Side-chain changes in a minibinder against an LPS-assembly lipoprotein

The target was the LPS-assembly lipoprotein from Paracoccaceae.

Target sequence: MWLSSRRGFLSAALALAGCGLTPVMEPSSQQLYNQVLIQAPVNRAEYELVRNLEAQLGGAKSARFALHYELKVTEDNIVVSAAQEISRYSLVGELEYSLLDNNGAILTHQSAKSFTGYSATGTTVATQRAQRDAYDRLMVILAKQVSTALLTLDLP

Starting binder sequence: DSEDLFDQLVRMLEEGASDEEIERAIAEIVREYGPNNASRFEALVELAEKFGVDGESAGFAVDYLQRKGLSDEEILRRLYSIAKWKKRLAENQ

Predicted structure:
């Protein structure tokens, strides 16, 4: 297997963490990768969220953990220029989530919040495309926050 | 009485039946609908709606899980897990 310098650094960091940590502690990345069964999405936004979470946590082949979440996206019109017919919209995403073990015990419950925006001009199709792209970007950001929080979690 | 298995499952959820009782009820529902149900998708969506997922959301989730290759029983257990989680959070608030 060929490795880039960044992949080599990550491998070395994991080895050092294994040598320098207390005996009762394991890096959560070793416990979580390919071990998290992520809640099924109920709409396109959640589908993108789950796809990005799987990119970070791996697909569950045998699940030791479950990830549940509740996503709320609020969209507000924040700037309107009648002279130029330009509108700006803000998307705020709030995500509540829990990581559970095989027995259903909640190991952690946290929240993530972020935002993105888009500008729209004139046409309905262009606005819909800009809105979709903004939703996709928001889901990437939220998924990264969740995966980072979970992979740095001190699991017993 | 004439109460169907779906209404019984909903009542068990509301009364706090154990996970084992709920999973057993799910298996019985799947067994009853499996041989004679031309659209298992519709049956799964109806059950997801009884867990509190609206019909459009339920259809999306069931379709997603079917494409992942999950059995009907596994799909219902996954949907029930969501409802259980939400109930636990509500009770802790």
């Amino acid at each position: 297997m060929w490795l880039s310098s960044r992949r080599g650094f990550l491998s070395a960091a994991l080895a050092l963490a294994g040598c320098g940590l207390t005996p009762v502690m394991e890096p959560s990345s070793q416990q979580l990768y390919n071990q998290v069964l992520i809640q099924a999405p109920v709409n396109r936004a959640e589908y993108e969220l789950v796809r990005n979470l799987e990119a970070q946590l791996g697909g569950a082949k045998s699940a030791r953990f479950a990830l549940h979440y509740e996503l709320k996206v609020t969209e507000d019109n924040i700037v309107v220029s009648a002279a130029q017919e330009i509108s700006r919209y803000s998307l705020v995403g709030e995500l509540e989530y829990s990581l559970l073990d095989n027995n259903g015990a909640i190991l952690t419950h946290q929240s993530a919040k972020s935002f993105t925006g888009y500008s729209a001009t004139g046409t309905t199709v262009a606005t819909q495309r800009a809105q979709r792209d903004a939703y996709d970007r928001l889901m990437v950001i939220l998924a990264k926050q969740v995966s980072t929080a979970l992979l740095t979690l001190d699991l017993p | 009485d004439s109460e169907d298995l779906f209404d019984q499952l909903v009542r068990m959820l509301e009364e706090g039946a154990s996970d084992e009782e709920i999973e057993r009820a799910i298996a019985e529902i799947v067994r009853e609908y499996g041989p004679n149900n031309a659209s298992r998708f519709e049956a799964l969506v109806e059950l997801a709606e009884k867990f509190g997922v609206d019909g459009e959301s339920a259809g999306f989730a069931v379709d997603y899980l079917q494409r992942k290759g999950l059995s009907d029983e596994e799909i219902l257990r996954r949907l029930y897990s969501i409802a259980k989680w939400k109930k636990r959070l509500a009770e802790n608030q």

None of these binders was made or assayed, and all structures and effects on binding are predictions.

1. The binder change L89→H was predicted to be harmless. In helix 5, L89 had rested against target H109, whereas the histidine hydrogen-bonded to target E70 and E96. Contacts lost elsewhere, including the bond from binder S81 to target H68, may have offset this gain. The starting binder remained the parent sequence, the best so far and the basis of the next design.

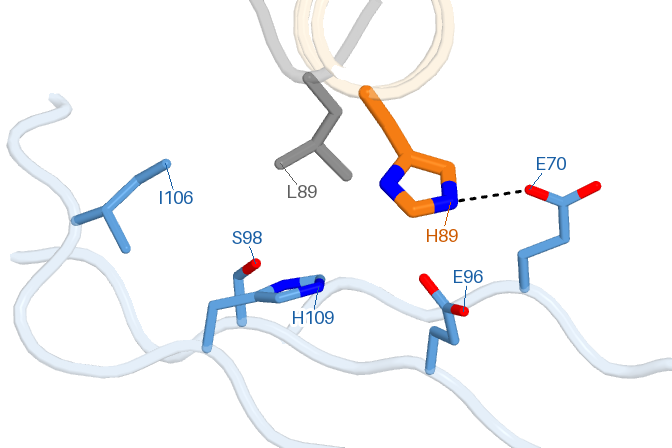
L89→H, with the old side chain in gray, the new one in orange, and target E70, E96, S98, I106 and H109 in blue. Here and below, any dashes link polar atoms that lie close in one sampled model; the description keeps to bonds found in a majority of the models.

2. The design S57→F/L65→F/R88→W/L89→H ranked far worse and was discarded. The original residues had touched target V42, A40, I106 and H109, respectively, but the variant could not be placed reliably on the target. Three new bulky rings may have crowded the interface, although no single change could be blamed.

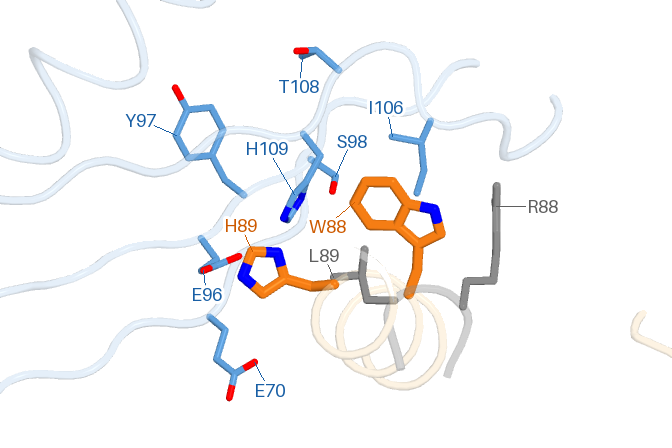
R88→W/L89→H, overlaid on the parent pose near target E70, E96, I106 and H109.

3. Y64→N was expected to reduce affinity greatly, and the parent sequence was kept. From helix 4, the tyrosine had packed against target A40, P41 and Y47 and hydrogen-bonded to target E54. With asparagine, no dependable binding mode emerged. This short polar side chain probably could neither cover the nonpolar patch nor reach the glutamate.

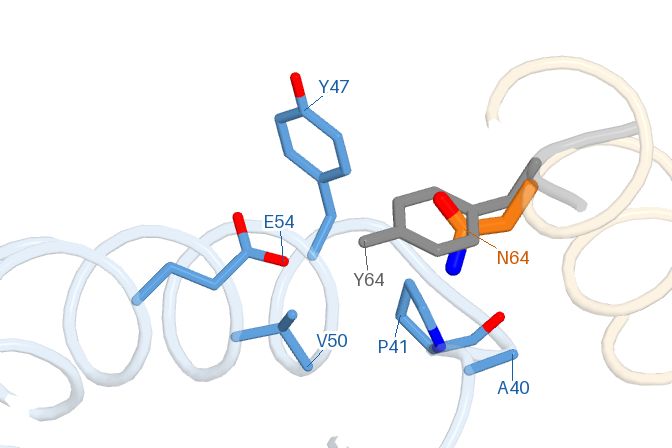
Y64→N, overlaid on the parent pose among target A40, P41, Y47, V50 and E54.

4. The calculation strongly disfavored F60→Q/K68→H, which was not retained. Binder F60, in helix 4, had lain across the target's P41–N43 loop and the adjoining R44 and Y47, while glutamine made no lasting contact. The new histidine touched target L37 but replaced a salt bridge to target E54 with a hydrogen bond. Either the lost aromatic packing or the lost charge pair could have contributed.

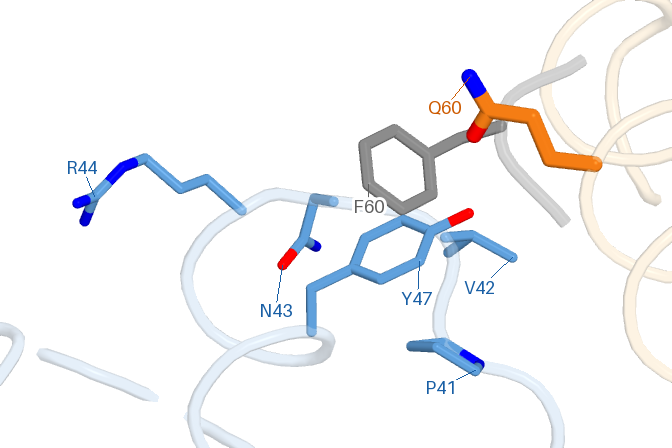
F60→Q beside target P41, V42, N43, R44 and Y47.

5. With S57→K/K68→R, predicted binding was essentially unchanged. Lysine touched target V42 as serine had, and arginine preserved the salt bridge to target E54, suggesting that either long, positive side chain could serve at binder position 68. The parent sequence stayed as it was.

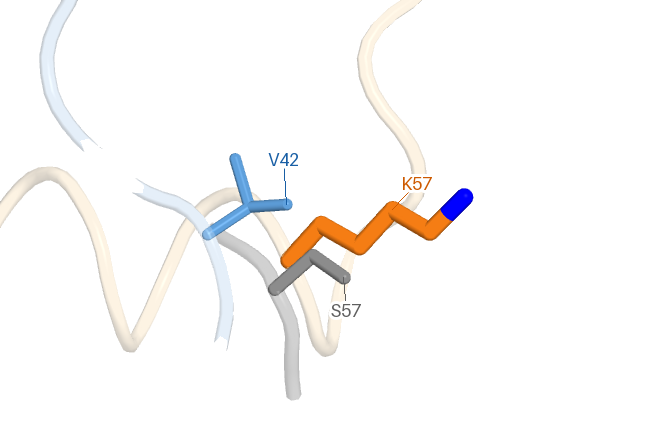
S57→K next to target V42.

6. F60→L/A61→S/Y64→W/R88→K was predicted to bind far worse and was set aside. Leucine held none of the phenylalanine's contacts, and serine, like alanine, only grazed the target. Tryptophan covered the tyrosine's patch and reached target V50, but lacked the bond to target E54. Lysine lost the arginine's packing against target I106 and its bond to the backbone of target G104. The loss at binder position 60 was a plausible cause, though not an isolated one.

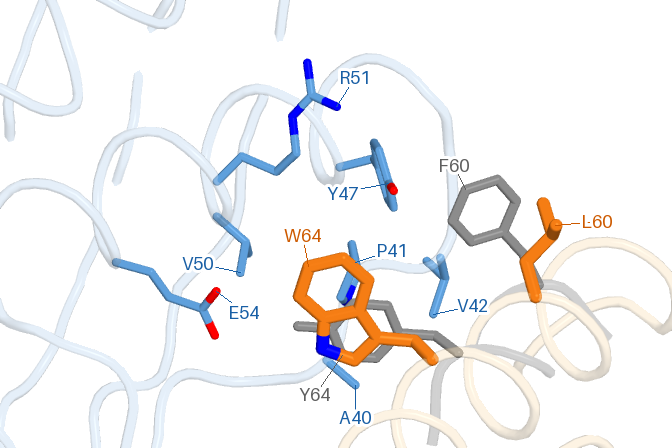
F60→L/Y64→W with target A40, P41, V42, Y47, V50 and E54.

7. The combination F60→L/S81→H/W85→Q/L89→H ranked far worse and was dropped. In helix 5, W85 had spread over the target strand residues H68, Y69, E70, Y97 and S98, hydrogen-bonding to the last. The variant yielded no trustworthy complex. Removing a large aromatic group from each contacting helix probably left too little packing, but the individual effects could not be separated.

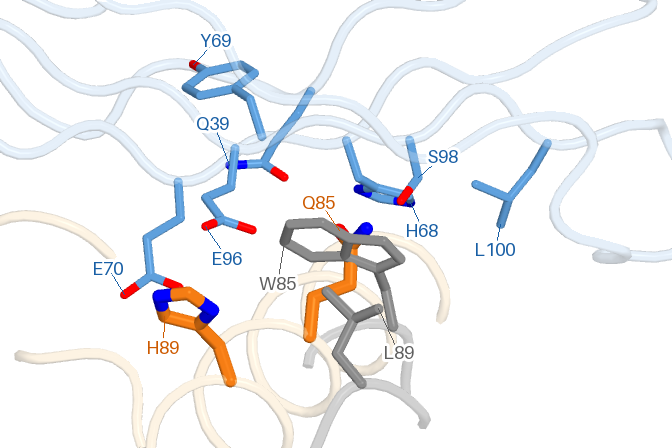
W85→Q/L89→H, overlaid on the parent pose near target H68, Y69, E70, E96 and S98.

8. V53→L/D54→S/S57→K/I82→N was expected to enhance affinity and became the parent sequence. In helix 5, asparagine kept the isoleucine's packing against target Q39 and H68 and added a hydrogen bond to that histidine, an amide being well suited to such polar neighbors. In the binder loop, L53 brushed target V42 and S54 made no stable contact, while binder K57 maintained the contact with that valine. The new bond offered the most visible explanation, although I82→N was never examined alone.

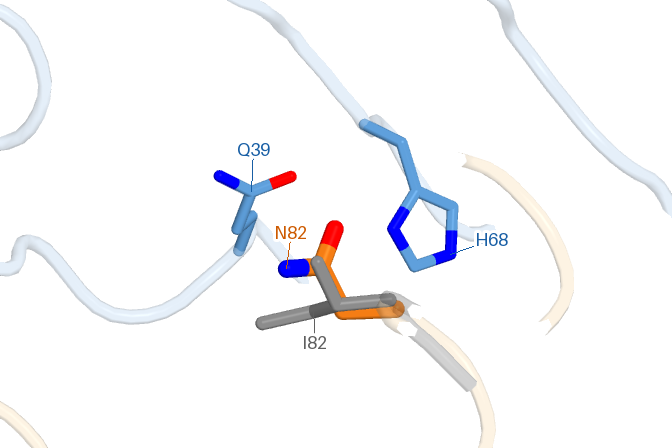
I82→N alongside target Q39 and H68.

9. The charge reversal R88→E ranked about level with the new parent sequence and was not adopted. Glutamate gave up the bond to the backbone of target G104 and the packing against target I106, while binder W85 gained contact with target L100. The arginine's contacts therefore appeared dispensable or easily compensated.

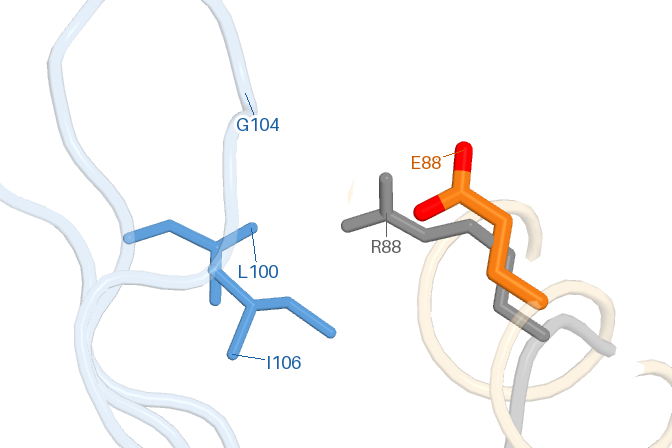
R88→E near target L100, G104 and I106.

10. F60→L/L89→M was predicted to be harmful, so neither change was kept. Phenylalanine had touched target P41, V42, N43 and Y47, of which leucine reached only the valine. Methionine merely skimmed target I106 and H109, and the binder shifted on the target. As in the other designs that replaced F60, a broad, flat ring seemed hard to substitute, though again another change was present.

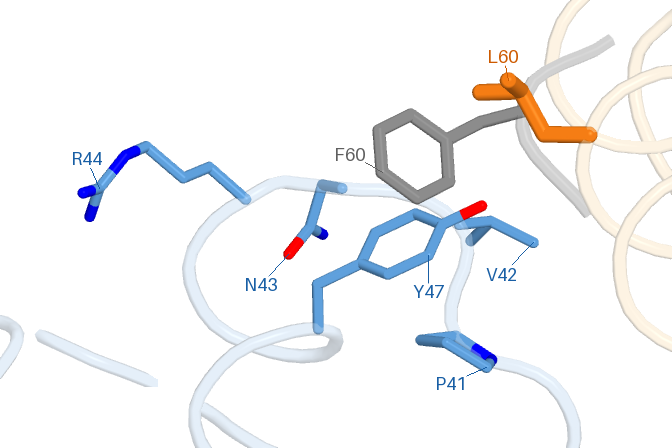
F60→L facing target P41, V42, N43, R44 and Y47.

11. The calculation neither favored nor disfavored A61→F/S81→T. In helix 4, phenylalanine packed against target A40 and V42, which alanine had scarcely reached, while threonine in helix 5 lost the serine's hydrogen bond to target H68. The two effects may have cancelled, or both may have been small. The parent sequence was unchanged.

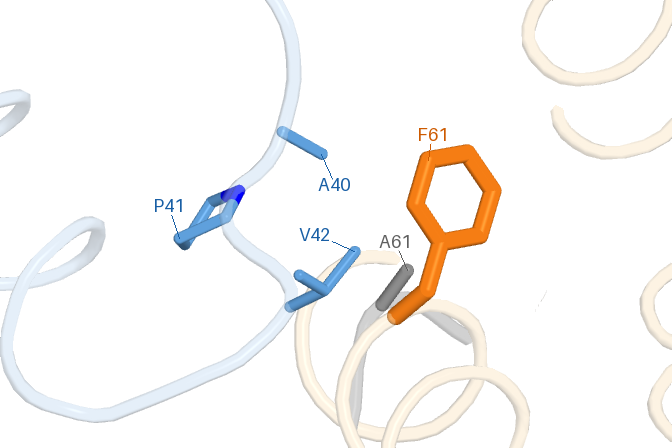
A61→F beside target A40, P41 and V42.

12. A large reduction in affinity was expected for Y64→Q/N82→T, which was rejected. The changes removed the ring lying on target A40, P41 and Y47 and the amide bonded to target H68, and no reliable placement was found. Given design 3, replacing the tyrosine with a smaller polar residue may have been sufficient, leaving the threonine's effect unknown.

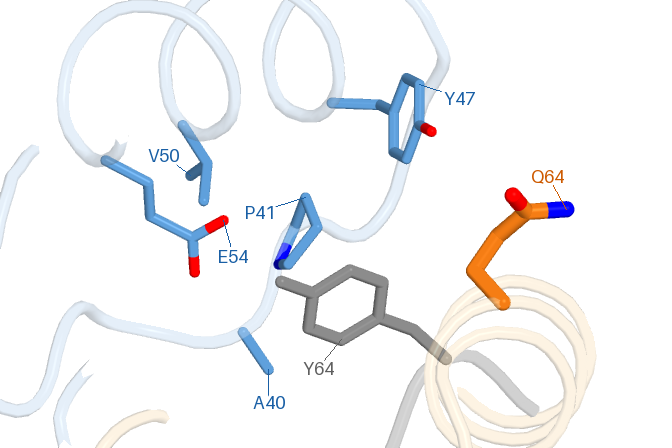
Y64→Q, overlaid on the parent pose with target A40, P41, Y47, V50 and E54.

13. A61→K was predicted to be helpful and entered the parent sequence. Where alanine had made only glancing contact, lysine packed against target A40 and V42, presumably through its hydrocarbon stem. Binder N82 also gained a hydrogen bond to target Q39, binder W85 exchanged target Y97 for L100, and binder S81 lost its bond to target H68. Phenylalanine had reached the same two loop residues in design 11 without net benefit, so that packing alone might not explain the gain.

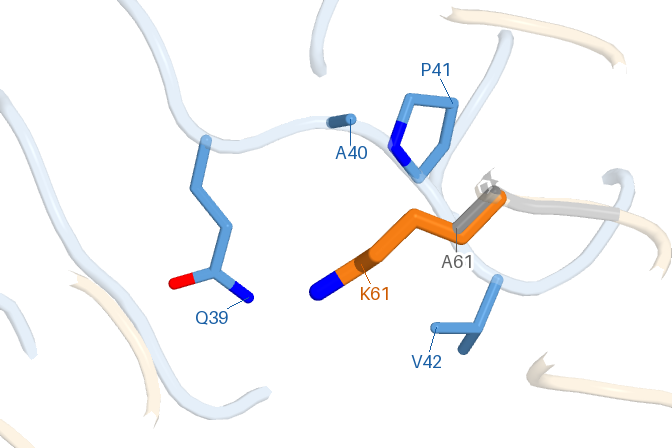
A61→K with target Q39, A40, P41 and V42.

14. The design R78→H/Q93→A was predicted to bind worse and was not carried forward. Histidine in helix 5 still touched target L37 but lost the arginine's hydrogen bond to the backbone of target I38. Binder position 93 had no persistent contact before or after. Although some contacts formed elsewhere, binder F60 lost target N43 and Y47, and binder L53 lost target V42, which suggested a looser fit along that loop.

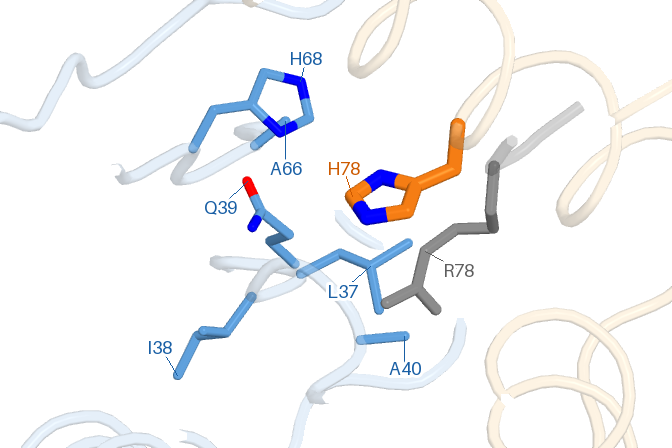
R78→H near target L37, I38, Q39 and H68.

15. R78→V left predicted affinity about the same, and the parent sequence retained arginine. Valine made only marginal contact with target L37 and also lacked the bond to target I38. Loss of that bond was therefore unlikely to explain design 14, where the wider rearrangement or the accompanying change may have mattered more.

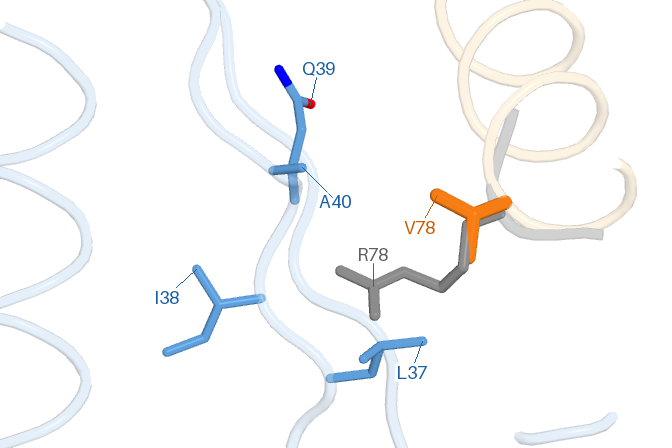
R78→V beside target L37, I38, Q39 and A40.

16. L70→E/S81→H was favored by the calculation, and both changes were kept. Binder position 70, in a loop, had no sustained contact with the target as either leucine or glutamate. The new histidine, like the serine before it, only grazed target H68. The contacts did not explain this improvement.

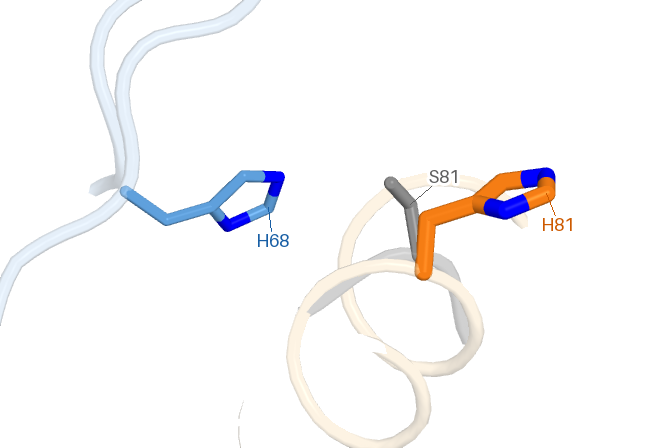
S81→H next to target H68.

Design 16 was the best overall. It carried V53→L/D54→S/S57→K/A61→K/L70→E/S81→H/I82→N, ranked far better than the starting binder and had a confidently predicted interface.

Final binder sequence: DSEDLFDQLVRMLEEGASDEEIERAIAEIVREYGPNNASRFEALVELAEKFGLSGEKAGFKVDYLQRKGESDEEILRRLYHNAKWKKRLAENQ

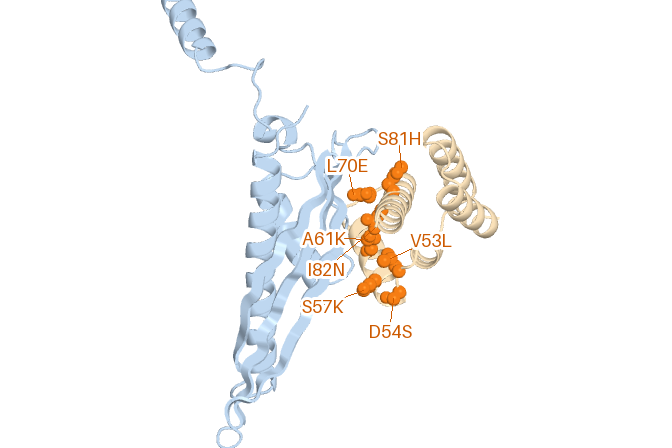
The final complex, with the target in pale blue, the binder in pale orange and the side chains that differ from the start as orange spheres.

Taken together, the predictions favored a binder built around three aromatic residues. F60 and Y64 in helix 4 covered the target's A40–N43 loop and Y47, while W85 in helix 5 lay on the target strands around H68, Y69, S98 and L100. The evidence was most direct for Y64, since F60 and W85 were replaced only alongside other changes. Around these rings, the favored designs had lysine at binder position 61 against target A40 and V42, a long positive side chain at binder position 68 opposite target E54, and asparagine at binder position 82 bonding to target Q39 and H68. Binder L53, S54, K57, E70 and H81, like N82, arrived in favorable combinations and could not be credited individually.

The calculation was more tolerant at binder positions 78, 88 and 89, which accepted valine, glutamate and histidine, respectively, with little effect. It disfavored every design that exchanged one of the three aromatic residues for a smaller aliphatic or polar side chain, as well as the design that added several bulky rings to the interface at once.